Improving a nanobody against an Amnibacterium BFN domain protein

A glutamine on a helix of the target, a BFN domain-containing protein from Amnibacterium, marks the site, with the starting nanobody's CDR1 loop gathered around it. Changes in binding are judged from predicted structures, so structures and outcomes alike are computed rather than measured.

Target sequence: MIPVEFERVDLRDGRGVIWLASSAQHDGAGFRLPVWVGDREAAVVQIAADGLRSARPLTIDLLQRVLHDFDLRLIDVAITAVQEGLLHAALTIEDGTRRRAVDCRPSDALALALRERAPIAVAPEVAHTAGVPLD

Starting nanobody: EVQLVESGGGLVQPGGSLRLSCVGSGRIFNFMTVGWYRQAPGQEPEFLARITSNGGTTYADSVKGRFTISRDLAKSTVYLQMDYLKPEDTAVYYCNAELKHIDLEAWGQGTQVTVSS

Co-folded model of the target and the binder:
Amino acid sequence: MIPVEFERVDLRDGRGVIWLASSAQHDGAGFRLPVWVGDREAAVVQIAADGLRSARPLTIDLLQRVLHDFDLRLIDVAITAVQEGLLHAALTIEDGTRRRAVDCRPSDALALALRERAPIAVAPEVAHTAGVPLD
Amino acid sequence: EVQLVESGGGLVQPGGSLRLSCVGSGRIFNFMTVGWYRQAPGQEPEFLARITSNGGTTYADSVKGRFTISRDLAKSTVYLQMDYLKPEDTAVYYCNAELKHIDLEAWGQGTQVTVSS
Repeated sequence: MIPVEFERVDLRDGRGVIWLASSAQHDGAGFRLPVWVGDREAAVVQIAADGLRSARPLTIDLLQRVLHDFDLRLIDVAITAVQEGLLHAALTIEDGTRRRAVDCRPSDALALALRERAPIAVAPEVAHTAGVPLD
Repeated sequence: EVQLVESGGGLVQPGGSLRLSCVGSGRIFNFMTVGWYRQAPGQEPEFLARITSNGGTTYADSVKGRFTISRDLAKSTVYLQMDYLKPEDTAVYYCNAELKHIDLEAWGQGTQVTVSS
């Protein structure tokens, strides 16, 4: 797994793109990963990035509350695969000493990671297939 | 919370022009629909113009052709260019920003526009 950092969210053609950038170089130059999402998903990620809370809790805030209330900890999130042009993501959640992977949308994983300040990583095959040069 | 700051108001002669600015805090502002409203004393607020995050615009009939709304995403700023100003355009002008599907809304403090000889 290759560590990445959230860089920014841009709006493009009525959609959003979440940019992730490599924290360390593997095989030479770094990379950026574009994560294409709908405009509503992009807004949720941007709200998380800005540290904002809405008047009514967002679904991601509810999830965060459930994790905390049941003493579950988000260890990290990952972009795990690209299949038919779609990126797949997973949460690693710890219950005491057990760890479980939970599949979810990239936007949800990234929003939760921003809320929790959890590490983000990308599978090497995703970086190779979907990544672009950092510069 | 999203904070909005209007600027660019002032005193102008009839037939003159002004450009109002609405600067929003945080990058979330760029995802919001931003509108301009005005209110004269003792009157209800009047919708003037609106711009969506993807650049779509809507104008009230009373200002169509004279006012132009635009946005600069890099500066997190929305503008209202007002041309051919008339005394009846005198009011406090407010910007509003919203994302209705998540109940996020903000208003600016207002900026005074006075059109007088």

Numbering runs sequentially along each chain, not by an antibody scheme. Every replacement is in the nanobody, and each mutant is compared with the baseline, the best design so far.

1. Q: CDR1's Phe31 rests against target Val9, Leu11, Ala42, Ala43 and Gln46. Is phenylalanine 31 to arginine neutral for binding?

A: No, it is predicted to be detrimental. Arg31 hydrogen-bonds to the target's Asp10 backbone but keeps only Leu11 and Ala43 of its old partners, while binder Arg27 loses its bonds to target Val9 and Asp10. A charged side chain probably suits this largely nonpolar patch poorly.

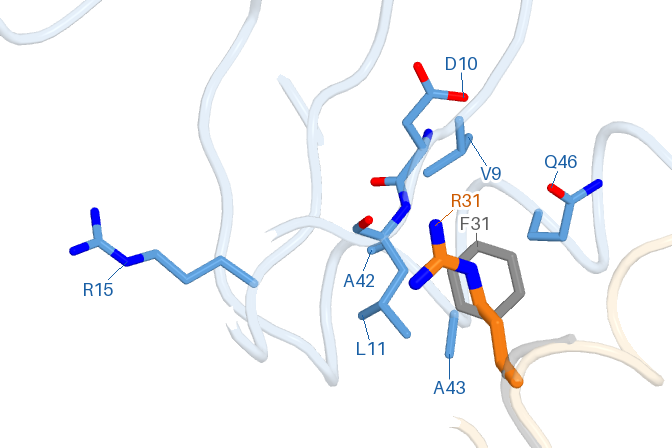
Phenylalanine 31 to arginine, with the old side chain gray, the new one orange and target residues, including Val9, Asp10 and Leu11, blue. Here and below, any dashes link polar atoms that lie close in one sampled model; a bond that most other predictions lack is treated as absent in the text.

2. Q: CDR1's Arg27 forms a salt bridge with target Asp10, hydrogen-bonds to Val9's backbone, and contacts Gln46 and Asp50. Does arginine 27 to serine damage the interface?

A: Yes, predicted binding suffers. Ser27 keeps the Gln46 contact and a backbone hydrogen bond to Asp50, but no longer reaches Val9 or Asp10. Losing those bonds with nothing in return is the likely cost.

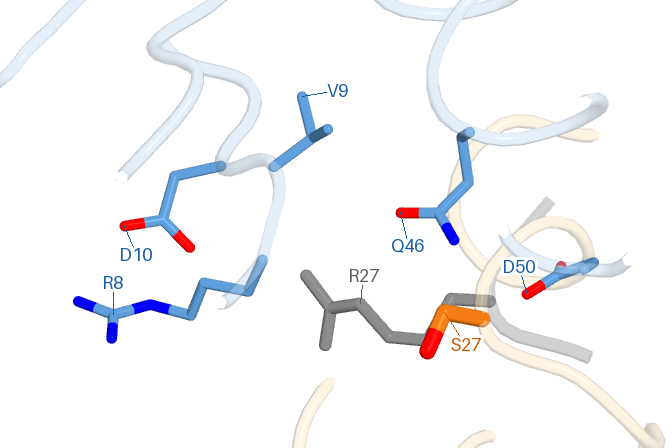
Arginine 27 to serine, near target Val9, Asp10, Gln46 and Asp50.

3. Q: The binder's Phe31 ring spans target strand residues Val9 and Leu11 and the neighboring helix. What is phenylalanine 31 to leucine likely to do to binding?

A: It is expected to diminish it. Leu31 touches target Leu11, Ala43 and Gln46 but misses Val9 and Ala42, suggesting that nonpolar character is not enough without the ring's breadth.

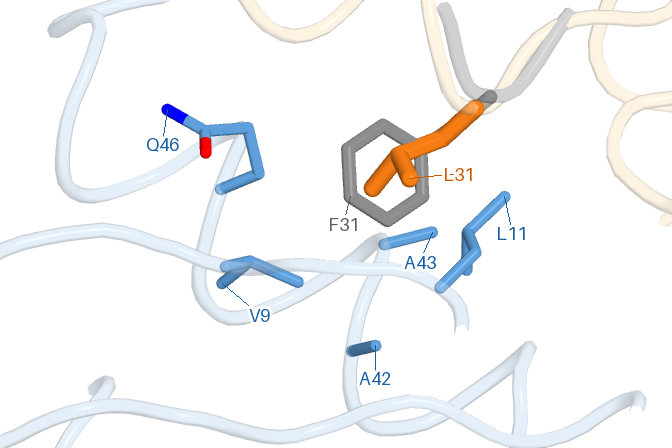
Phenylalanine 31 to leucine, among target Val9, Leu11, Ala42, Ala43 and Gln46.

4. Q: CDR1's Ile28 nestles among target Ala43, Gln46, Ile47 and Leu52, its backbone bonded to Asp50. Is isoleucine 28 to histidine a neutral change?

A: No, it is modelled as detrimental. His28 adds a hydrogen bond to Asp50 and keeps Leu52, but leaves Ala43, Gln46 and Ile47. Binder Ile102 also loses target Ile47. A flat, polar ring may fit this space badly.

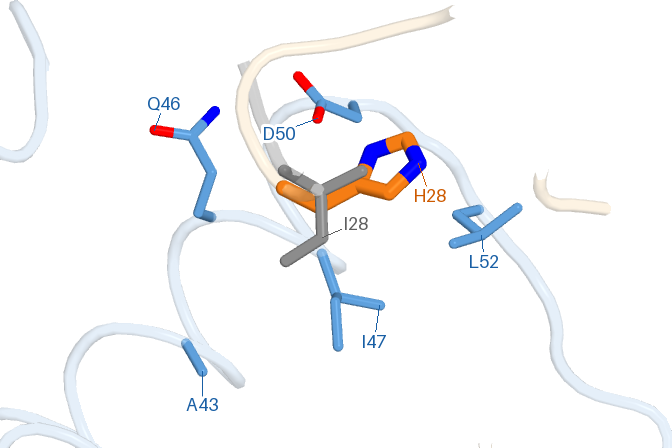
Isoleucine 28 to histidine, beside target Ile47, Asp50 and Leu52.

5. Q: Does phenylalanine 31 to tryptophan, enlarging the ring that lies on target Leu11 and Ala43, harm the interface?

A: No, binding is predicted to hold, and the baseline stays. Trp31 covers the same target residues, which suggests that either aromatic ring serves. Elsewhere the binder gains contacts with target Arg40 and Ala43 and loses others with Ile47 and Leu52.

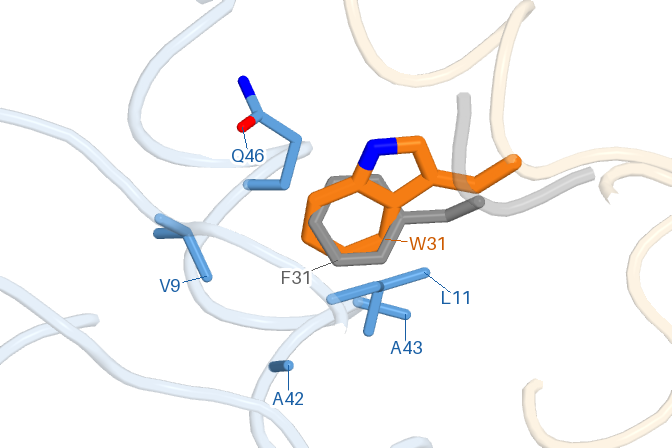
Phenylalanine 31 to tryptophan, with target Val9, Leu11, Ala42, Ala43 and Gln46.

6. Q: What is phenylalanine 31 to valine likely to do, given that the ring reaches from target Val9 to Gln46?

A: Predicted binding falls sharply. The nanobody cannot be placed reliably, so there are no new contacts to read. Valine is probably much too small to cover the patch.

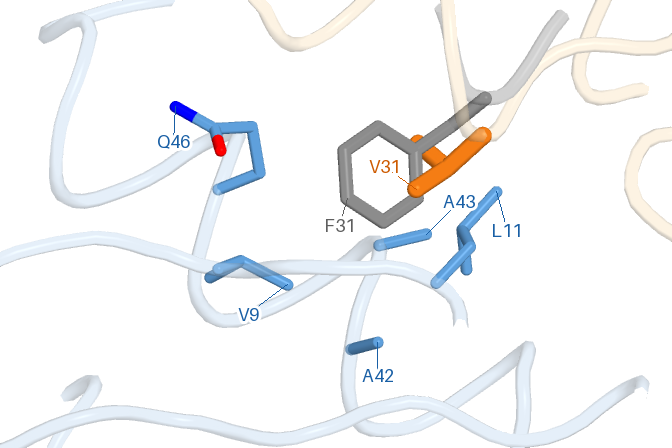
Phenylalanine 31 to valine, shown with target Val9, Leu11 and Gln46.

7. Q: Is isoleucine 28 to valine, trimming the side chain that meets target Ala43, Gln46, Ile47 and Leu52, neutral for binding?

A: Yes, it is computed to be about neutral, and the baseline keeps isoleucine. Val28 retains only Leu52 and the backbone bond to target Asp50. Both side chains branch at the beta carbon, next to the backbone, and that shape may matter more than the lost contacts.

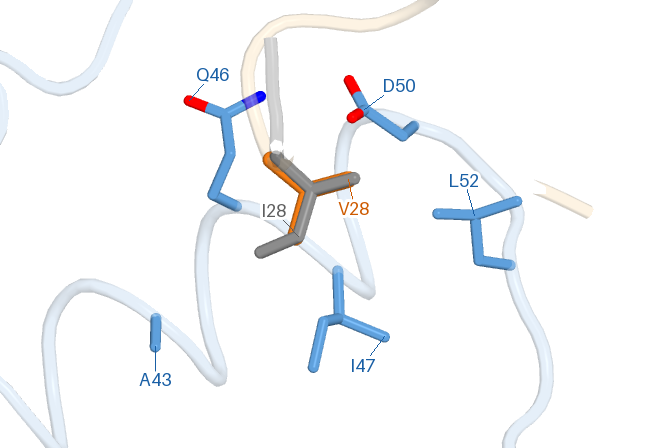
Isoleucine 28 to valine, near target Ala43, Asp50 and Leu52.

8. Q: Binder Ile28 sits against target Gln46 and Ile47, while CDR3's Asp103 only grazes target Ala55 and Arg56. Do isoleucine 28 to leucine and aspartate 103 to glutamate together damage the interface?

A: Yes, predicted binding suffers badly, and no dependable arrangement of the complex emerges. Both replacements are chemically conservative, and this mutant alone cannot divide the blame.

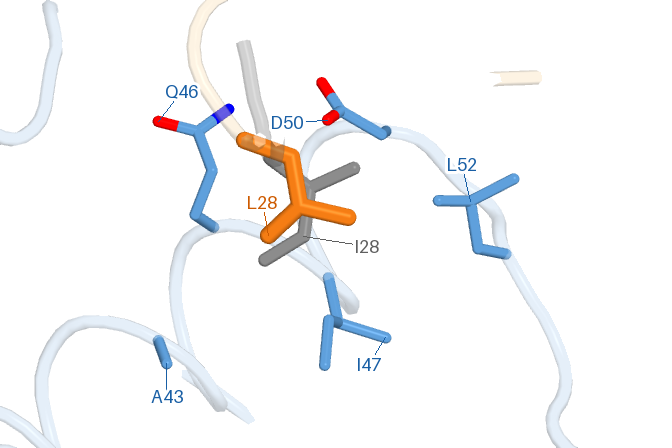
Isoleucine 28 to leucine, with target Gln46, Ile47 and Leu52.

9. Q: CDR3's Leu104 has no consistent contact with the target. What is leucine 104 to methionine likely to do to binding?

A: It is expected to enhance it, and this mutant becomes the baseline. Met104 lies against target Ile47 and Ser54. Its longer, flexible side chain probably reaches surface that leucine cannot.

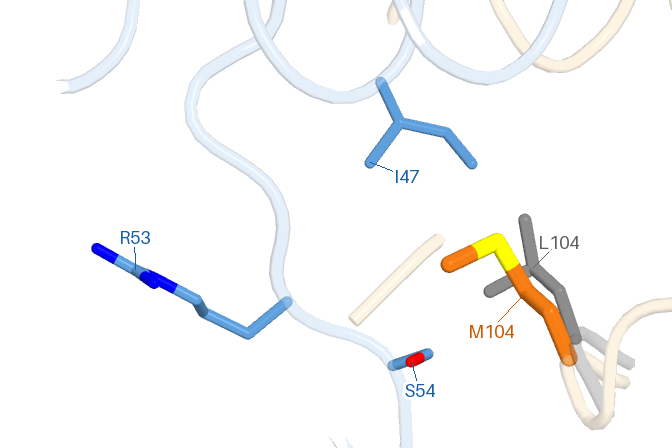
Leucine 104 to methionine, beside target Ile47, Arg53 and Ser54.

10. Q: Binder Ile28 still touches target Ala43, Gln46, Ile47 and Leu52. Is isoleucine 28 to leucine neutral on its own?

A: No, it is predicted to be highly detrimental. Leu28 loses Ala43 and the backbone bond to target Asp50, and the nanobody shifts. Binder Arg27 trades its bonds to target Val9, Asp10 and Asp50 for a salt bridge with Asp50. Since valine is tolerated, moving the branch point outward is the likely problem.

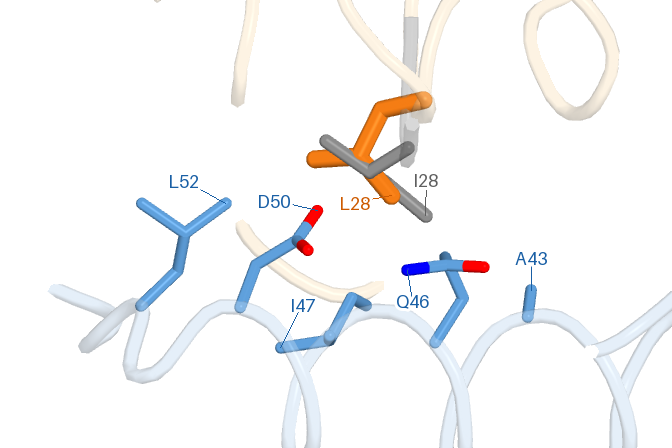
Isoleucine 28 to leucine, among target Ala43, Gln46, Ile47, Asp50 and Leu52.

11. Q: With Met104 in the binder, does phenylalanine 31 to arginine, removing the ring from target Val9, Leu11 and the helix, hurt the interface?

A: Yes, modelled binding suffers greatly. Arg31 abandons the patch for a salt bridge with target Asp39, and binder Arg27 again loses target Val9 and Asp10. The new charge pair apparently cannot repay the lost aromatic packing.

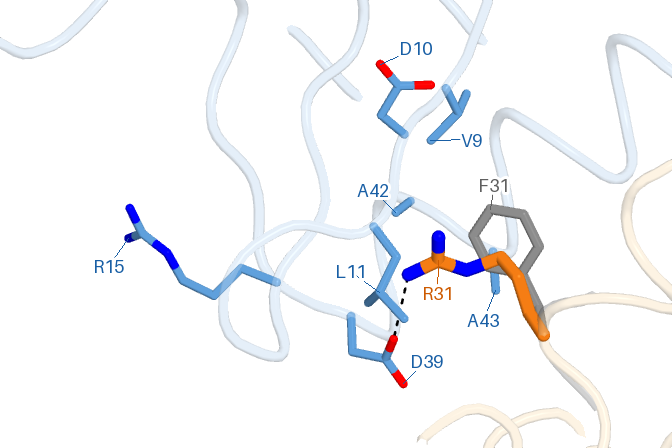
Phenylalanine 31 to arginine, near target Val9, Leu11 and Asp39.

12. Q: CDR1's Asn30 merely brushes target Leu11. What is asparagine 30 to phenylalanine likely to do?

A: Predicted binding hardly changes, and the replacement is not kept. Phe30 also only skims Leu11, so the position seems too peripheral to use a ring. Binder Ile28 loses target Ala43, and binder His101 its hydrogen bond to target Arg40, without evident cost.

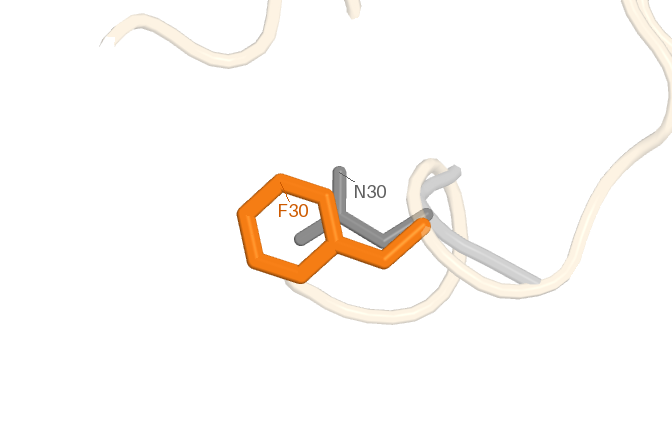
Asparagine 30 to phenylalanine, with no target residue close enough to draw.

13. Q: Binder Arg27 bonds to target Val9, Asp10 and Asp50, while CDR3's His101 leans on and hydrogen-bonds to target Arg40. Are arginine 27 to asparagine and histidine 101 to leucine together neutral?

A: No, they are predicted to be beneficial, and both join the baseline. Asn27 makes only glancing contact, while Leu101 meets target Ile47 and Leu58. Binder Leu99 gains target Ile47 as Met104 loses it, and binder Ile102 gains target Leu52 and Ser54, though binder Ile28 loses target Ala43 and Asp50. Broader nonpolar packing by CDR3 may outweigh CDR1's losses, but neither replacement is tested alone.

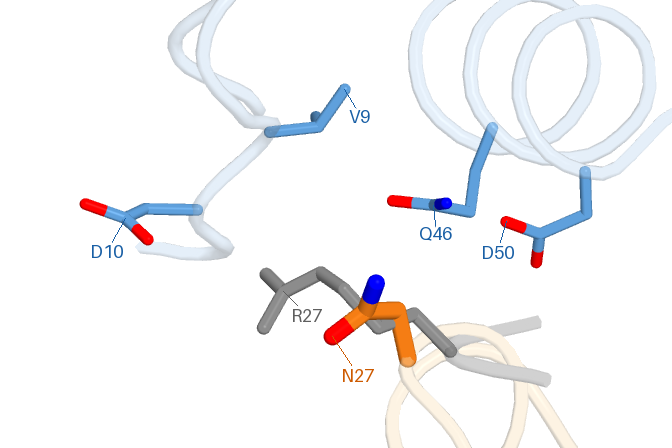
Arginine 27 to asparagine, with target Val9, Asp10, Gln46 and Asp50.

14. Q: CDR2's Asn54 hydrogen-bonds to target Asp39. Does asparagine 54 to isoleucine damage the interface?

A: No, binding is expected to benefit, and Ile54 enters the baseline. It settles against target Gly14 and Asp39. Water competes for exposed hydrogen bonds, so a close fit beside the glycine may be worth more than the bond given up.

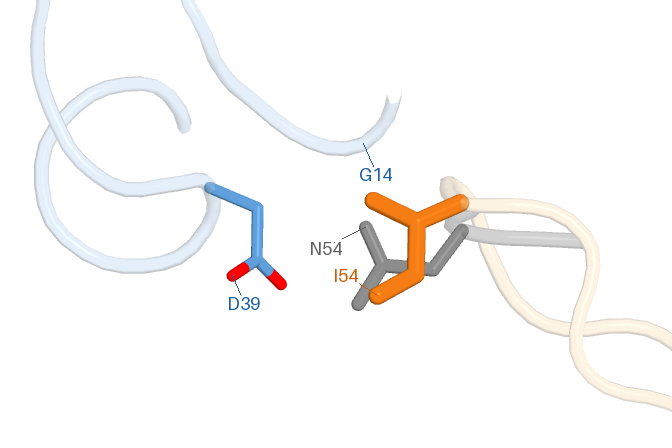
Asparagine 54 to isoleucine, beside target Gly14 and Asp39.

15. Q: In this baseline, binder Phe31 still covers target Val9, Leu11, Ala42, Ala43 and Gln46. What is phenylalanine 31 to leucine likely to do now?

A: It diminishes predicted binding. Leu31 keeps all those partners except Val9. Both mutants with leucine here miss that residue, suggesting that the ring's reach to the strand matters.

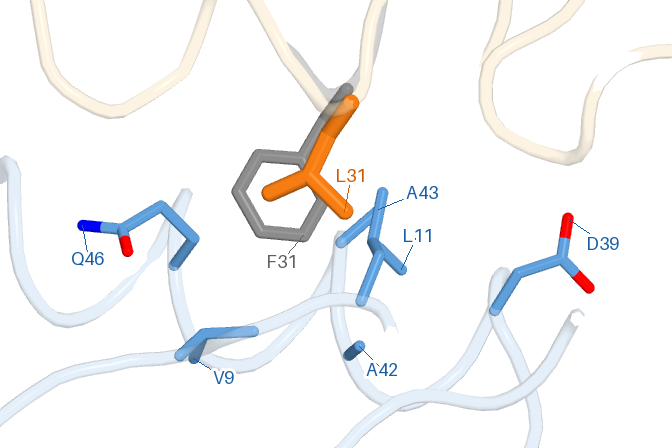
Phenylalanine 31 to leucine, near target Val9, Leu11, Ala42 and Gln46.

16. Q: CDR3's Ile102 contacts target Ile47, Leu52, Ser54 and Leu58, with a backbone hydrogen bond to Ser54. Is isoleucine 102 to leucine neutral?

A: No, it is computed to be detrimental. Leu102 has the same neighbors but lacks the hydrogen bond. Isoleucine's beta branch may hold the backbone in position to make it.

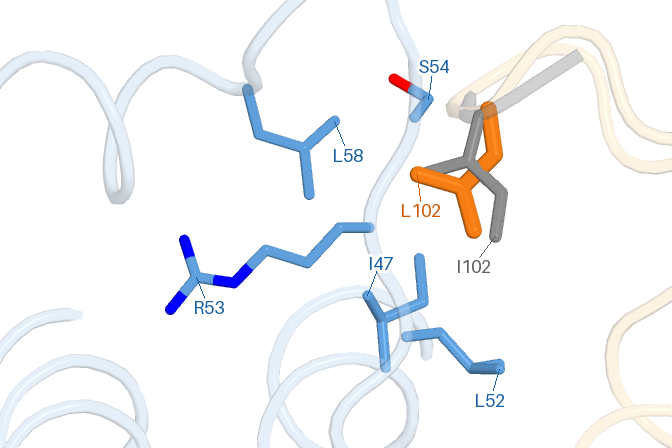
Isoleucine 102 to leucine, among target Ile47, Leu52, Ser54 and Leu58.

17. Q: Binder Asn30 lies at the edge of target Leu11, and binder Ile102 among target Ile47, Leu52, Ser54 and Leu58. Do asparagine 30 to phenylalanine and isoleucine 102 to leucine together harm the interface?

A: Yes, predicted binding suffers severely. Phe30 scarcely meets Leu11, and Leu102 again keeps its neighbors without the bond to Ser54. The contacts do not explain why the loss is larger than with Leu102 alone.

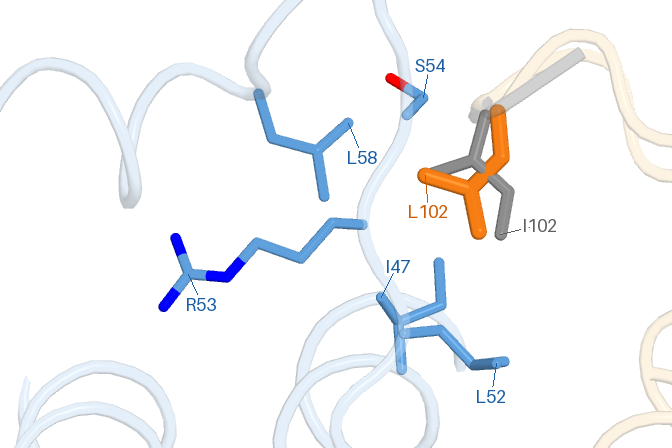
Isoleucine 102 to leucine, with target Ile47, Leu52, Arg53, Ser54 and Leu58.

18. Q: Binder Ile54 rests on target Gly14 and Asp39. What is isoleucine 54 to leucine likely to do to binding?

A: It is expected to diminish it, so isoleucine stays. Leu54 touches the same residues, while binder Leu101 loses a contact with target Arg40. The different branching may nudge the neighboring loops, though the contacts offer little evidence.

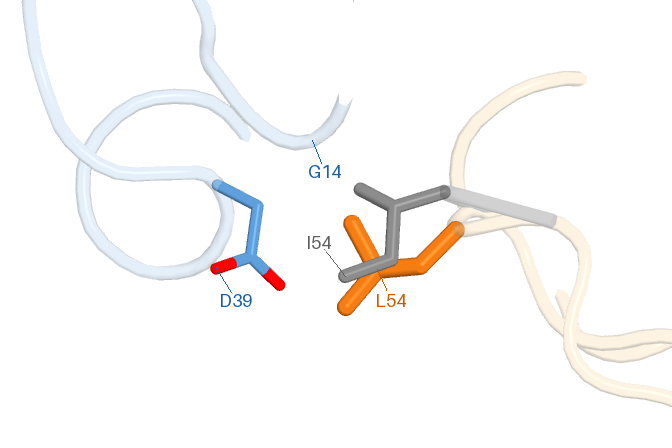
Isoleucine 54 to leucine, beside target Gly14 and Asp39.

The best design is mutant 14, which has a confidently modelled interface and is predicted to bind far better than the start. It carries arginine 27 to asparagine, asparagine 54 to isoleucine, histidine 101 to leucine and leucine 104 to methionine.

Final nanobody: EVQLVESGGGLVQPGGSLRLSCVGSGNIFNFMTVGWYRQAPGQEPEFLARITSIGGTTYADSVKGRFTISRDLAKSTVYLQMDYLKPEDTAVYYCNAELKLIDMEAWGQGTQVTVSS

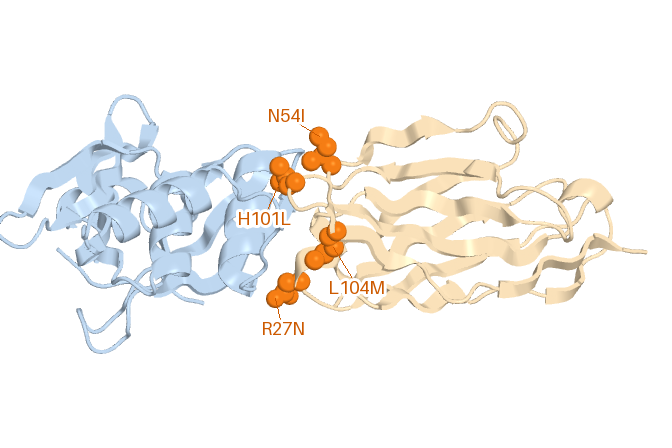
The final complex, with the target pale blue, the binder pale orange and side chains that differ from the start as orange spheres.

The predictions favor a largely nonpolar, closely fitted binder surface. In CDR1, position 31 needs an aromatic ring, phenylalanine or tryptophan, spanning target Val9, Leu11 and the helix. Position 28 needs a beta-branched side chain, isoleucine or valine, beside target Leu52. In CDR2, isoleucine at 54 suits target Gly14 and Asp39.

In CDR3, they favor Leu99, Leu101, Ile102 and Met104 over the target's Ile47, Leu52 and Leu58 surface. Binder Ile102 adds a backbone bond to target Ser54, and binder Asp103 a salt bridge to target Arg56.

They argue against arginine or smaller aliphatic residues at binder position 31, histidine at 28, and giving up Arg27's bonds without a gain elsewhere. They also warn against treating leucine as equivalent to isoleucine: at binder positions 28, 54 and 102, that exchange weakens predicted binding.